# Mutating a nanobody against a TipAS antibiotic-recognition domain

The starting design is a nanobody modelled against a TipAS antibiotic-recognition domain-containing protein from Lachnospiraceae.

Target sequence: MIRQIIYDDNFDLLAALEEHLRALEDQKTHVDALIALVTKSILTLKGETTMNDKEKFETFKEDIIRRHEEQYGAEVREKYGDEGIDEAHRKIRNMSESDYERFKDLSDEIRKCLEKAVRAGISCDSEEARRIVTLHKDWLCMTWKEYTKAAHQAVASTYISDERFRLYYDRNVSGCAEFLEKAIRCYTGAAE

Starting nanobody: QVQLQESGGGLVQAGGSLRLSCAASGSILSLDPMGWYRQAPGKQRELVAAISSRGGTRYANSVKGRFTISRDNAANTVYLQMNSLKPEDTAVYYCNVEIFFIFFPYIDYWGQGTQVTVSS

Predicted complex (target, then binder):
Amino acid sequence: MIRQIIYDDNFDLLAALEEHLRALEDQKTHVDALIALVTKSILTLKGETTMNDKEKFETFKEDIIRRHEEQYGAEVREKYGDEGIDEAHRKIRNMSESDYERFKDLSDEIRKCLEKAVRAGISCDSEEARRIVTLHKDWLCMTWKEYTKAAHQAVASTYISDERFRLYYDRNVSGCAEFLEKAIRCYTGAAE
Amino acid sequence: QVQLQESGGGLVQAGGSLRLSCAASGSILSLDPMGWYRQAPGKQRELVAAISSRGGTRYANSVKGRFTISRDNAANTVYLQMNSLKPEDTAVYYCNVEIFFIFFPYIDYWGQGTQVTVSS
């Protein structure tokens, strides 16, 4: 009994260490890339080099990530975990300009569709509500490590409890944040 | 609070140039990115250009090579240099600041807009 517990065949220490090493190598690669971008930014400000369009876009993404980390990193890491936030940063770094444009456009489309649905009195279990939830899932998956219905419900609850996000959805039409939260619960089913 | 005031719009001949300015008030330099959107009659508002505090940029394909966004962090001001203007560039141009949130919709602030009219 005790010998089997100590030598649990389902635990793979080597695989755990290899994953940790991969995570550390990824962190190092990111830091090296950031140093290179900052170094080139410094040289550009001194007039000693120029950045091409790709490098300018990479700098743009890094600045957004850095500002988010500085202002909200502690809050979101406590709520959603370091691994989830680090993966979201990685996904943003890997976005092309067209991916980033779609990321922004999709957020706006969701809000506009919500406003239309709420104005029309559409039910949260309707086909249009289900389409909006699918758009919202697609938007989350652009930055999420792994999609789960429970995580989707948890984020939706934040939209009605946090004024910053409720006001985004309700900016033009009152009730959009509540509609989205209810529609997500309908789409994700009997999540209990 | 963030308030944005655009200036520099006007009437210009095709092939001409304009420089738009957007002065920001408040602690705007902690907010990334800043940028310009435009809305032509009968069209939806669209991105023109955006810039981060360290000079990272994005441009709409329709303006690449003709428009240049820049930023003076000491003056809390963003600029759009518009060269080789075409009648299709006629629109109201809006200054914008975004607060990015991972997993959440971003928060944005908008100026009142400045009219740019490009004649043949």
């Amino acid at each position: 009994m005790i010998r089997q517990i100590i030598y649990d065949d389902n635990f793979d220490l080597l695989a755990a260490l290899e994953e940790h090493l991969r995570a550390l190598e990824d962190q190092k690669t990111h830091v090296d890339a950031l140093i290179a971008l900052v170094t080139k930014s410094i040289l550009t400000l001194k007039g000693e080099t120029t950045m091409n369009d790709k490098e300018k876009f990479e700098t743009f993404k890094e600045d957004i990530i850095r500002r988010h980390e500085e202002q909200y990193g502690a809050e979101v890491r406590e709520k959603y975990g370091d691994e989830g936030i680090d993966e979201a940063h990685r996904k943003i770094r890997n976005m092309s300009e067209s991916d980033y444009e779609r990321f922004k456009d999709l957020s706006d489309e969701i809000r506009k569709c919500l406003e239309k649905a709420v104005r029309a009195g559409i039910s949260c279990d309707s086909e249009e509500a289900r389409r909006i939830v699918t758009l919202h899932k697609d938007w989350l998956c652009m930055t999420w490590k792994e999609y789960t219905k429970a995580a989707h419900q948890a984020v939706a609850s934040t939209y009605i409890s946090d004024e910053r996000f409720r006001l985004y959805y309700d900016r033009n039409v009152s009730g959009c944040a509540e509609f989205l939260e209810k529609a997500i619960r309908c789409y994700t089913g009997a999540a209990e | 609070q963030v308030q944005l005031q655009e200036s520099g719009g006007g009437l210009v001949q095709a092939g001409g140039s304009l420089r738009l300015s957007c002065a920001a008030s408040g602690s705007i330099l902690s907010l990334d990115p800043m940028g310009w959107y435009r809305q032509a009659p009968g069209k939806q508002r669209e991105l023109v250009a955006a810039i981060s505090s360290r000079g990272g940029t994005r441009y709409a394909n329709s303006v690449k090579g003709r428009f240049t966004i820049s930023r003076d962090n000491a003056a809390n001001t963003v600029y759009l240099q518009m060269n080789s203007l075409k009648p299709e560039d006629t629109a109201v141009y809006y200054c914008n600041v975004e607060i990015f949130f991972i997993f959440f919709p971003y928060i944005d602030y908008w100026g009142q807009g400045t009219q740019v009219t490009v004649s043949s």

The nanobody sits on a largely helical surface. CDR1 and CDR2 meet the stretch around target F60 and D63, while a hydrophobic CDR3 reaches target H68, Y80 and F165. Numbering runs sequentially along each chain, not by an antibody scheme. Every structure and outcome here comes from calculations on predicted complexes, not from measurement. Each variant is made from the current lead, initially the starting design, and compared with it.

## S52E

S52, in CDR2, touches target F60 and hydrogen-bonds to target D63. How does glutamate fare here?

Result: The calculation disfavors it. No reliable pose emerges, plausibly because a longer, negative side chain repels D63.

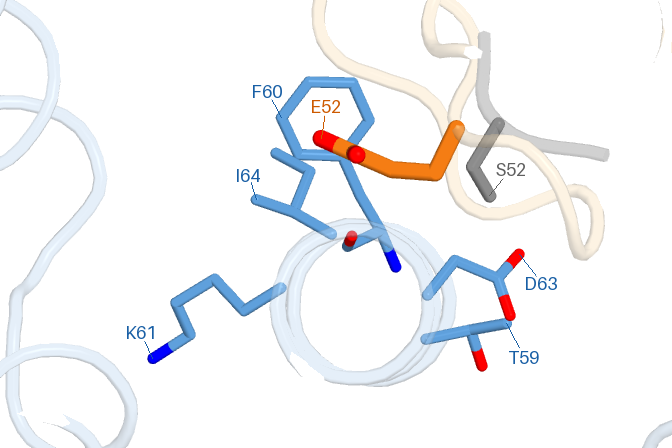
S52E overlaid on the earlier pose near target F60 and D63, with the old side chain gray, the new one orange and target residues blue. Each close-up shows one of several predicted models, with close polar atoms joined by dashes; only those that persist from model to model count as bonds in the text.

## E98W/I99V

In CDR3, E98 forms a salt bridge with target K104, and I99 rests against target Y72. What happens with tryptophan and valine?

Result: The pair is strongly disfavored and cannot be placed with confidence. Losing the salt bridge may contribute, but the mutations are not separated.

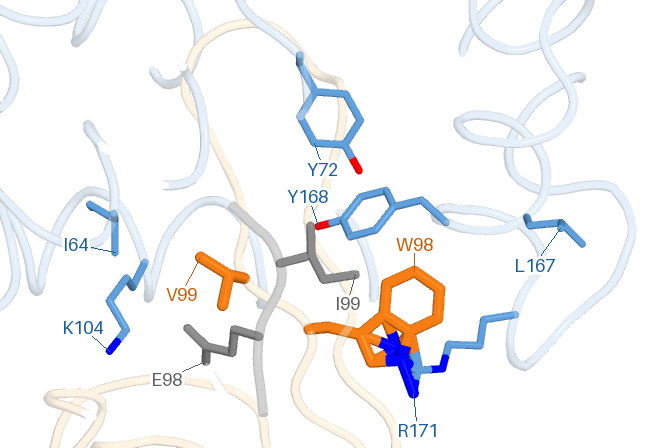
E98W/I99V with target Y72, K104 and Y168.

## S52D

Aspartate is shorter than glutamate. Can it stand in for S52 beside target F60 and D63?

Result: It is strongly disfavored, again without a dependable pose. Both acidic replacements lose, suggesting that negative charge is unwelcome beside D63.

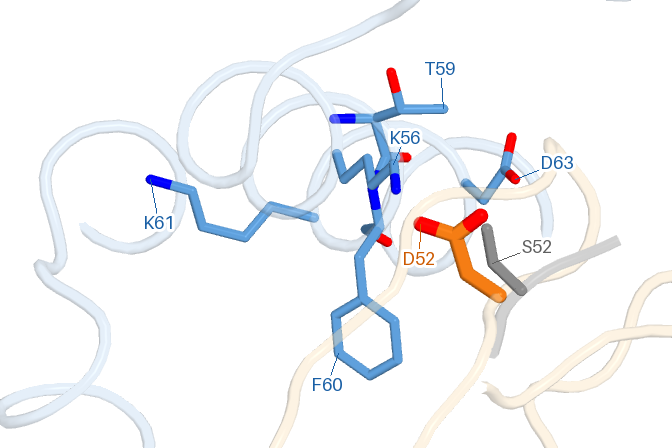
S52D overlaid on the earlier pose, near target F60 and D63.

## E98A

What if E98, the partner of target K104, is trimmed to alanine?

Result: The calculation strongly disfavors this and leaves the pose uncertain. With nothing else mutated, the lost salt bridge is the likely cause.

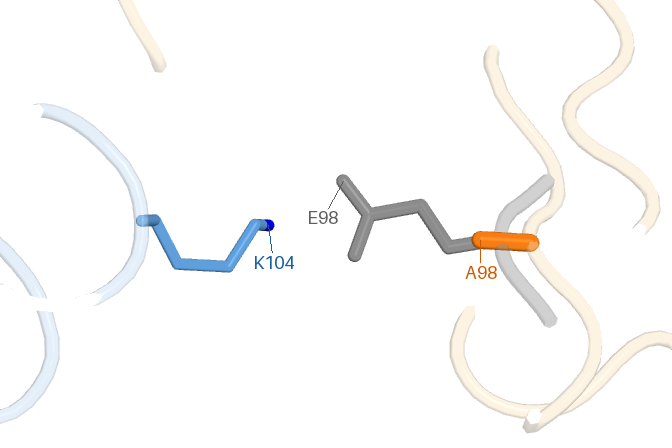
E98A overlaid on the earlier pose, beside target K104.

## P33H/I102Y

P33, in CDR1, contacts target F60 and I64. I102, in CDR3, lies among target H68, A88, H89 and I92, its backbone hydrogen-bonded to H68. Do aromatic rings suit these sites?

Result: Together they are heavily disfavored, and no trustworthy pose is found. Crowding at either site could be responsible.

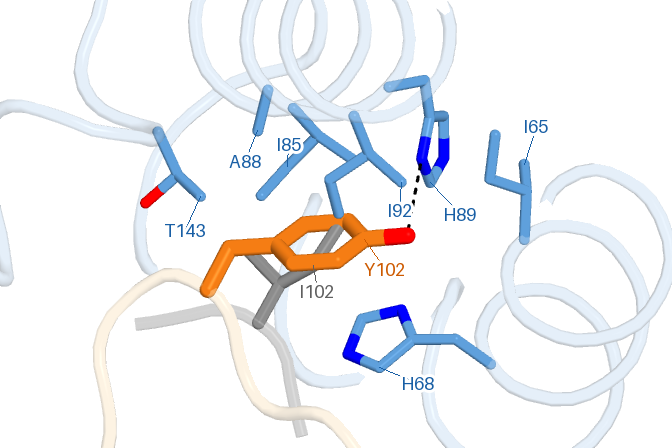
I102Y with target H68, A88, H89 and I92.

## R58G/F103Q

R58, in CDR2, lies against target F57, F60 and Y100. Binder F103, in CDR3, meets target Y80, G84, I85, A88 and W144. How do glycine and glutamine compare?

Result: This variant is strongly disfavored, its placement unresolved. Both mutations remove packing surface, so either could account for the loss.

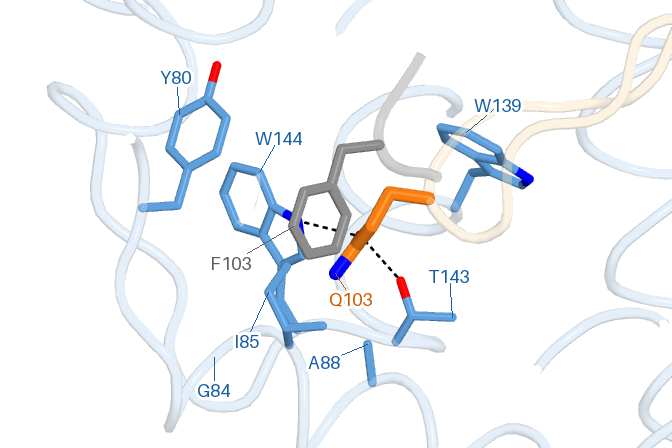
F103Q with target Y80, I85, A88 and W144.

## P33T/I102V

Suppose P33, against target F60 and I64, becomes threonine, while I102, beside target H68, A88, H89 and I92, becomes valine. What follows?

Result: The calculation strongly favors the pair, which becomes the current lead. T33 keeps F60, and V102 keeps H68 and the backbone hydrogen bond. Binder F104 gains target V155, and binder I107 gains target R164. The mutated residues touch less, so the benefit may lie in how the loops settle. Neither mutation can be credited alone.

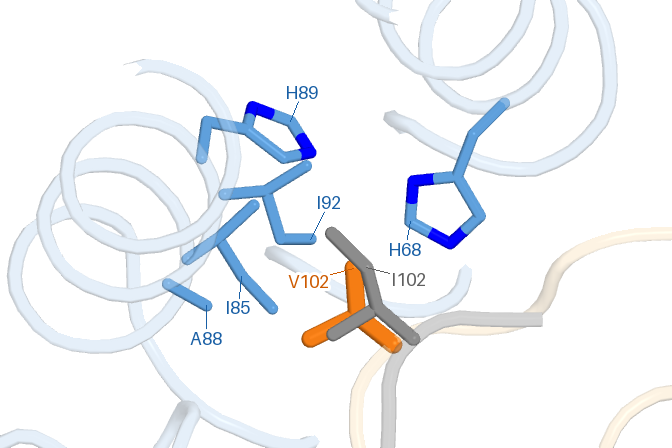
I102V with target H68, A88, H89 and I92.

## R58Y

In the current lead, R58 touches target F57, F60 and Y100 and forms a salt bridge with target E101. What does tyrosine do?

Result: It is favored and carried forward. Y58 gives up the salt bridge, keeps the aromatic neighbors and adds target E97, while binder L47 meets target K104 and binder A50 meets F60. A ring probably fits this aromatic patch better than a flexible, charged chain.

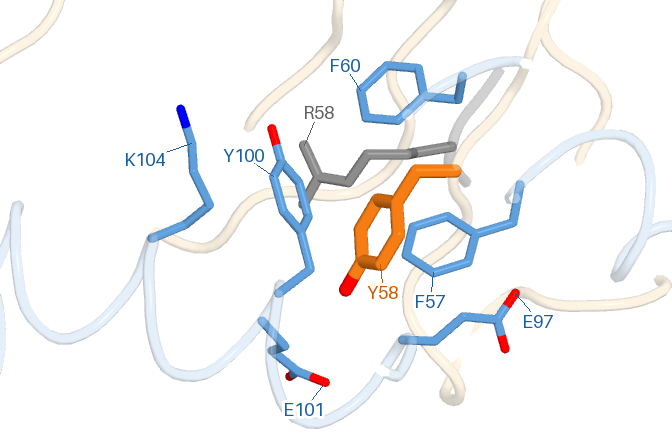
R58Y with target F57, F60, E97 and Y100.

## R54G/Y58R

R54, in CDR2, contacts target D63 and the similarly charged R66, while Y58 covers the aromatic patch. How does glycine at 54 combine with arginine at 58?

Result: The combination is disfavored. G54 retains only the backbone hydrogen bond to D63. R58 recovers its bridge to target E101, but the contacts of binder L47 and A50 disappear. Undoing R58Y may be explanation enough, leaving the effect of R54G unknown.

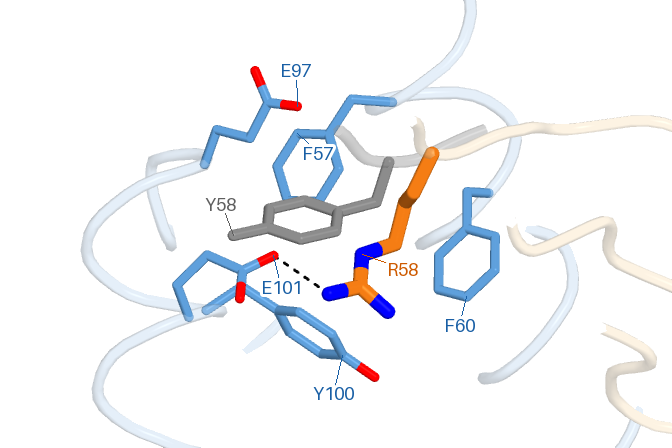
Y58R with target F57, F60, Y100 and E101.

## G56L

G56, in CDR2, only grazes target K56, T59, F60 and D63. How does leucine fit?

Result: It is strongly disfavored, with no credible pose. There may be too little room, or the loop may need glycine's backbone flexibility.

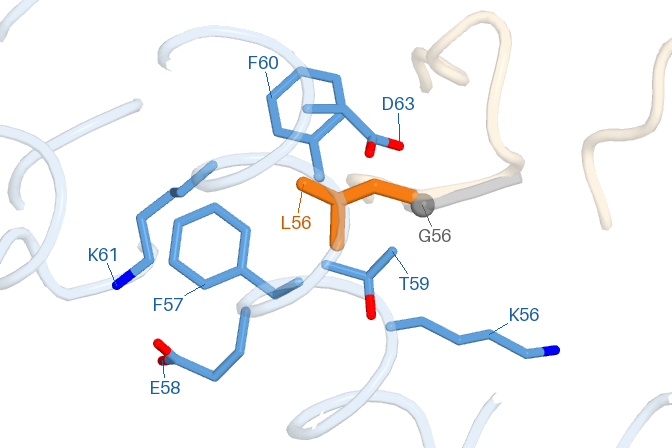
G56L overlaid on the earlier pose, near target K56, T59, F60 and D63.

## P105I

P105, in CDR3, nestles among target Y159, F165, Y168 and Y169. Can isoleucine, also hydrophobic, take its place?

Result: The calculation disfavors it by a wide margin. The pose shifts, leaving I105 against target Y72 and F165. Proline's compact ring probably both shapes the loop and fits the aromatic cluster.

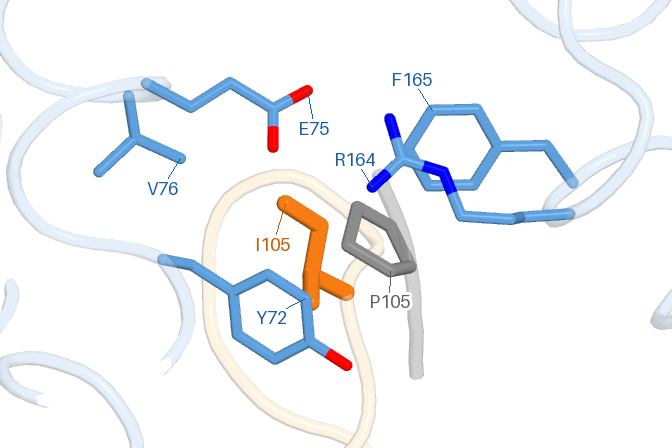
P105I near target Y72 and F165, with the old binder overlaid on the new pose.

## T57W/F101L

T57, in CDR2, hydrogen-bonds backbone to backbone with target K56. F101, in CDR3, touches target Y72, V76, R164 and F165. What comes of enlarging one and shrinking the other?

Result: The calculation has no clear preference, so the current lead stays. W57 keeps the backbone bond and adds a hydrogen bond to target D53. L101 contacts target H68, Y72 and F165. Both may be tolerated, or their effects may cancel.

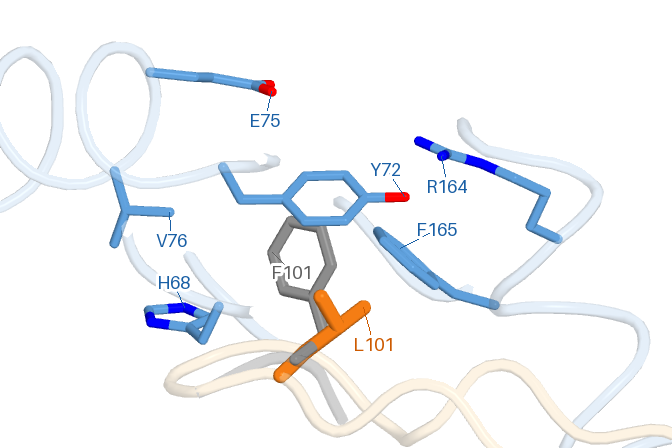
F101L with target H68, Y72, V76 and F165.

## F104H

F104, in CDR3, sits among target Y80, V155, T158, Y159 and F165. How does a polar ring compare?

Result: Histidine is favored and joins the current lead. H104 preserves most of the packing and hydrogen-bonds to Y80 and T158. Its ring nitrogens likely satisfy hydroxyl groups that phenylalanine can only cover.

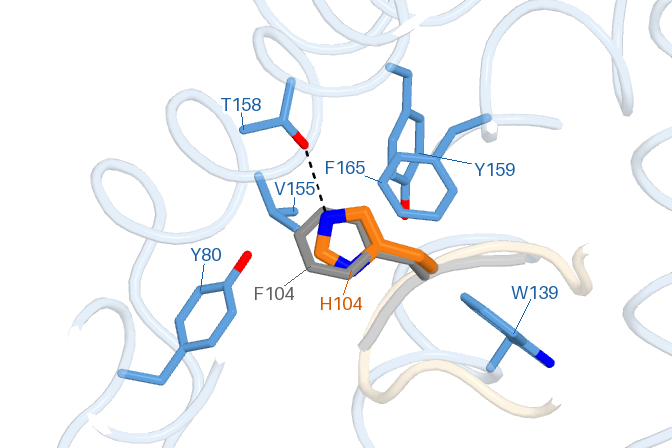
F104H with target Y80, T158, Y159 and F165.

## G56Y/F100Y

G56 skims the helix bearing target T59 and D63. F100, in CDR3, contacts target I64, H68, I92 and F103. What if both become tyrosine?

Result: The variant is strongly disfavored. Y56 lies against T59 and D63, and binder Y100 loses target F103. Given G56L, bulk at 56 is a suspect, though a hydroxyl in the largely nonpolar site at 100 could also be costly.

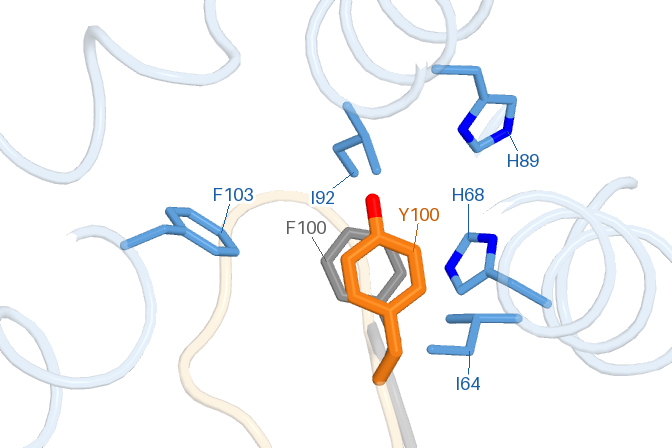
F100Y with target I64, H68, I92 and F103.

## G55A

G55, in CDR2, brushes target D63. Does an added methyl group matter?

Result: It is neither favored nor disfavored, and is not kept. A55 only grazes target K56 and D63, so the methyl probably has little to engage.

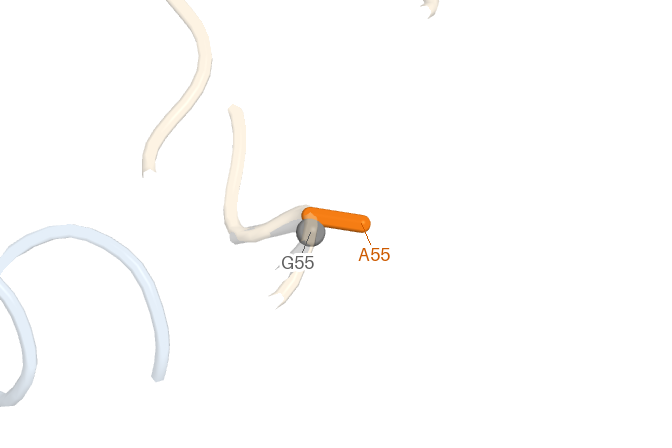
G55A, with no target residue close enough to draw.

## I28E/P105Y

I28, in CDR1, has no lasting target contact, whereas P105 occupies the cluster around target Y159 and F165. How do glutamate and tyrosine fare?

Result: The calculation strongly disfavors them. E28 still has no steady partner, and Y105 makes only glancing contact with F165. As with P105I, losing proline is the likely cause, although I28E is not tested alone.

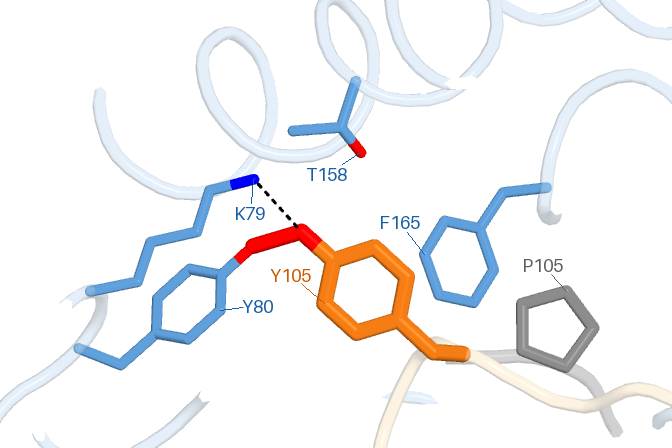
P105Y near target Y80, T158 and F165, with the old binder overlaid on the new pose.

## T57Q

T57 holds target K56 through its backbone. What does glutamine change?

Result: The calculation rates it about level, and T57 stays. Q57 makes backbone hydrogen bonds with target K56 and F57 and leans on K56, but the added contacts bring no clear gain.

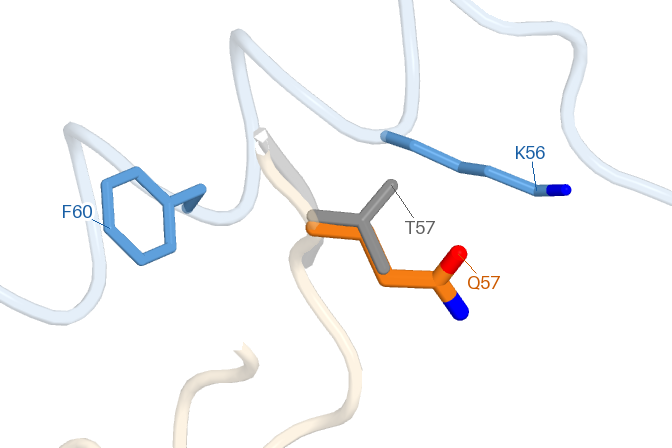
T57Q with target K56 and F60.

## T57I

Isoleucine is branched like threonine but nonpolar. How does it serve beside target K56?

Result: Again neither is favored, and the current lead stands. I57 makes the same contacts as Q57. All the replacements at 57 preserve the backbone bond to K56, which seems to matter more than the side chain.

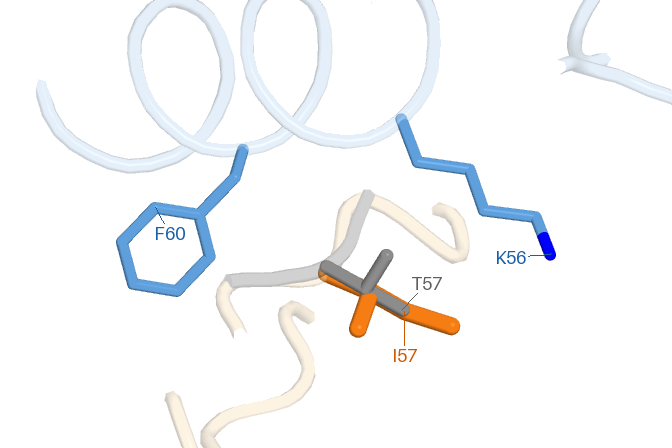
T57I with target K56 and F60.

## P33T/R58Y/I102V/F104H

The best design carries these four mutations. The calculation strongly favors it over the start, and its interface is predicted with confidence.

Final nanobody: QVQLQESGGGLVQAGGSLRLSCAASGSILSLDTMGWYRQAPGKQRELVAAISSRGGTYYANSVKGRFTISRDNAANTVYLQMNSLKPEDTAVYYCNVEIFFVFHPYIDYWGQGTQVTVSS

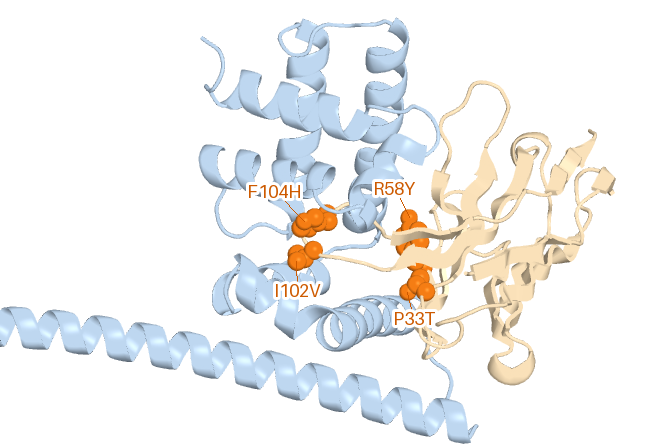
The final complex, with the target pale blue, the binder pale orange and the side chains of P33T/R58Y/I102V/F104H as orange spheres.

## What this target wants from a binder

In CDR3, the predictions favor proline at 105 against the target's aromatic cluster, histidine at 104 to hydrogen-bond with target Y80 and T158, and glutamate at 98 opposite target K104. Binder F100 and F103 supply hydrophobic packing, though neither is tested alone. Valine at 102 is favored together with threonine at 33 in CDR1.

In CDR2, they favor tyrosine at 58 against target F57, F60 and Y100, a small neutral hydrogen-bond donor at 52 beside target D63, and glycine at 56. Position 57 tolerates varied side chains, and 55 accepts alanine.

The predictions argue against acids at 52, bulk at 56, removing the charge at 98, replacing the proline at 105, and placing aromatic rings at both 33 and 102.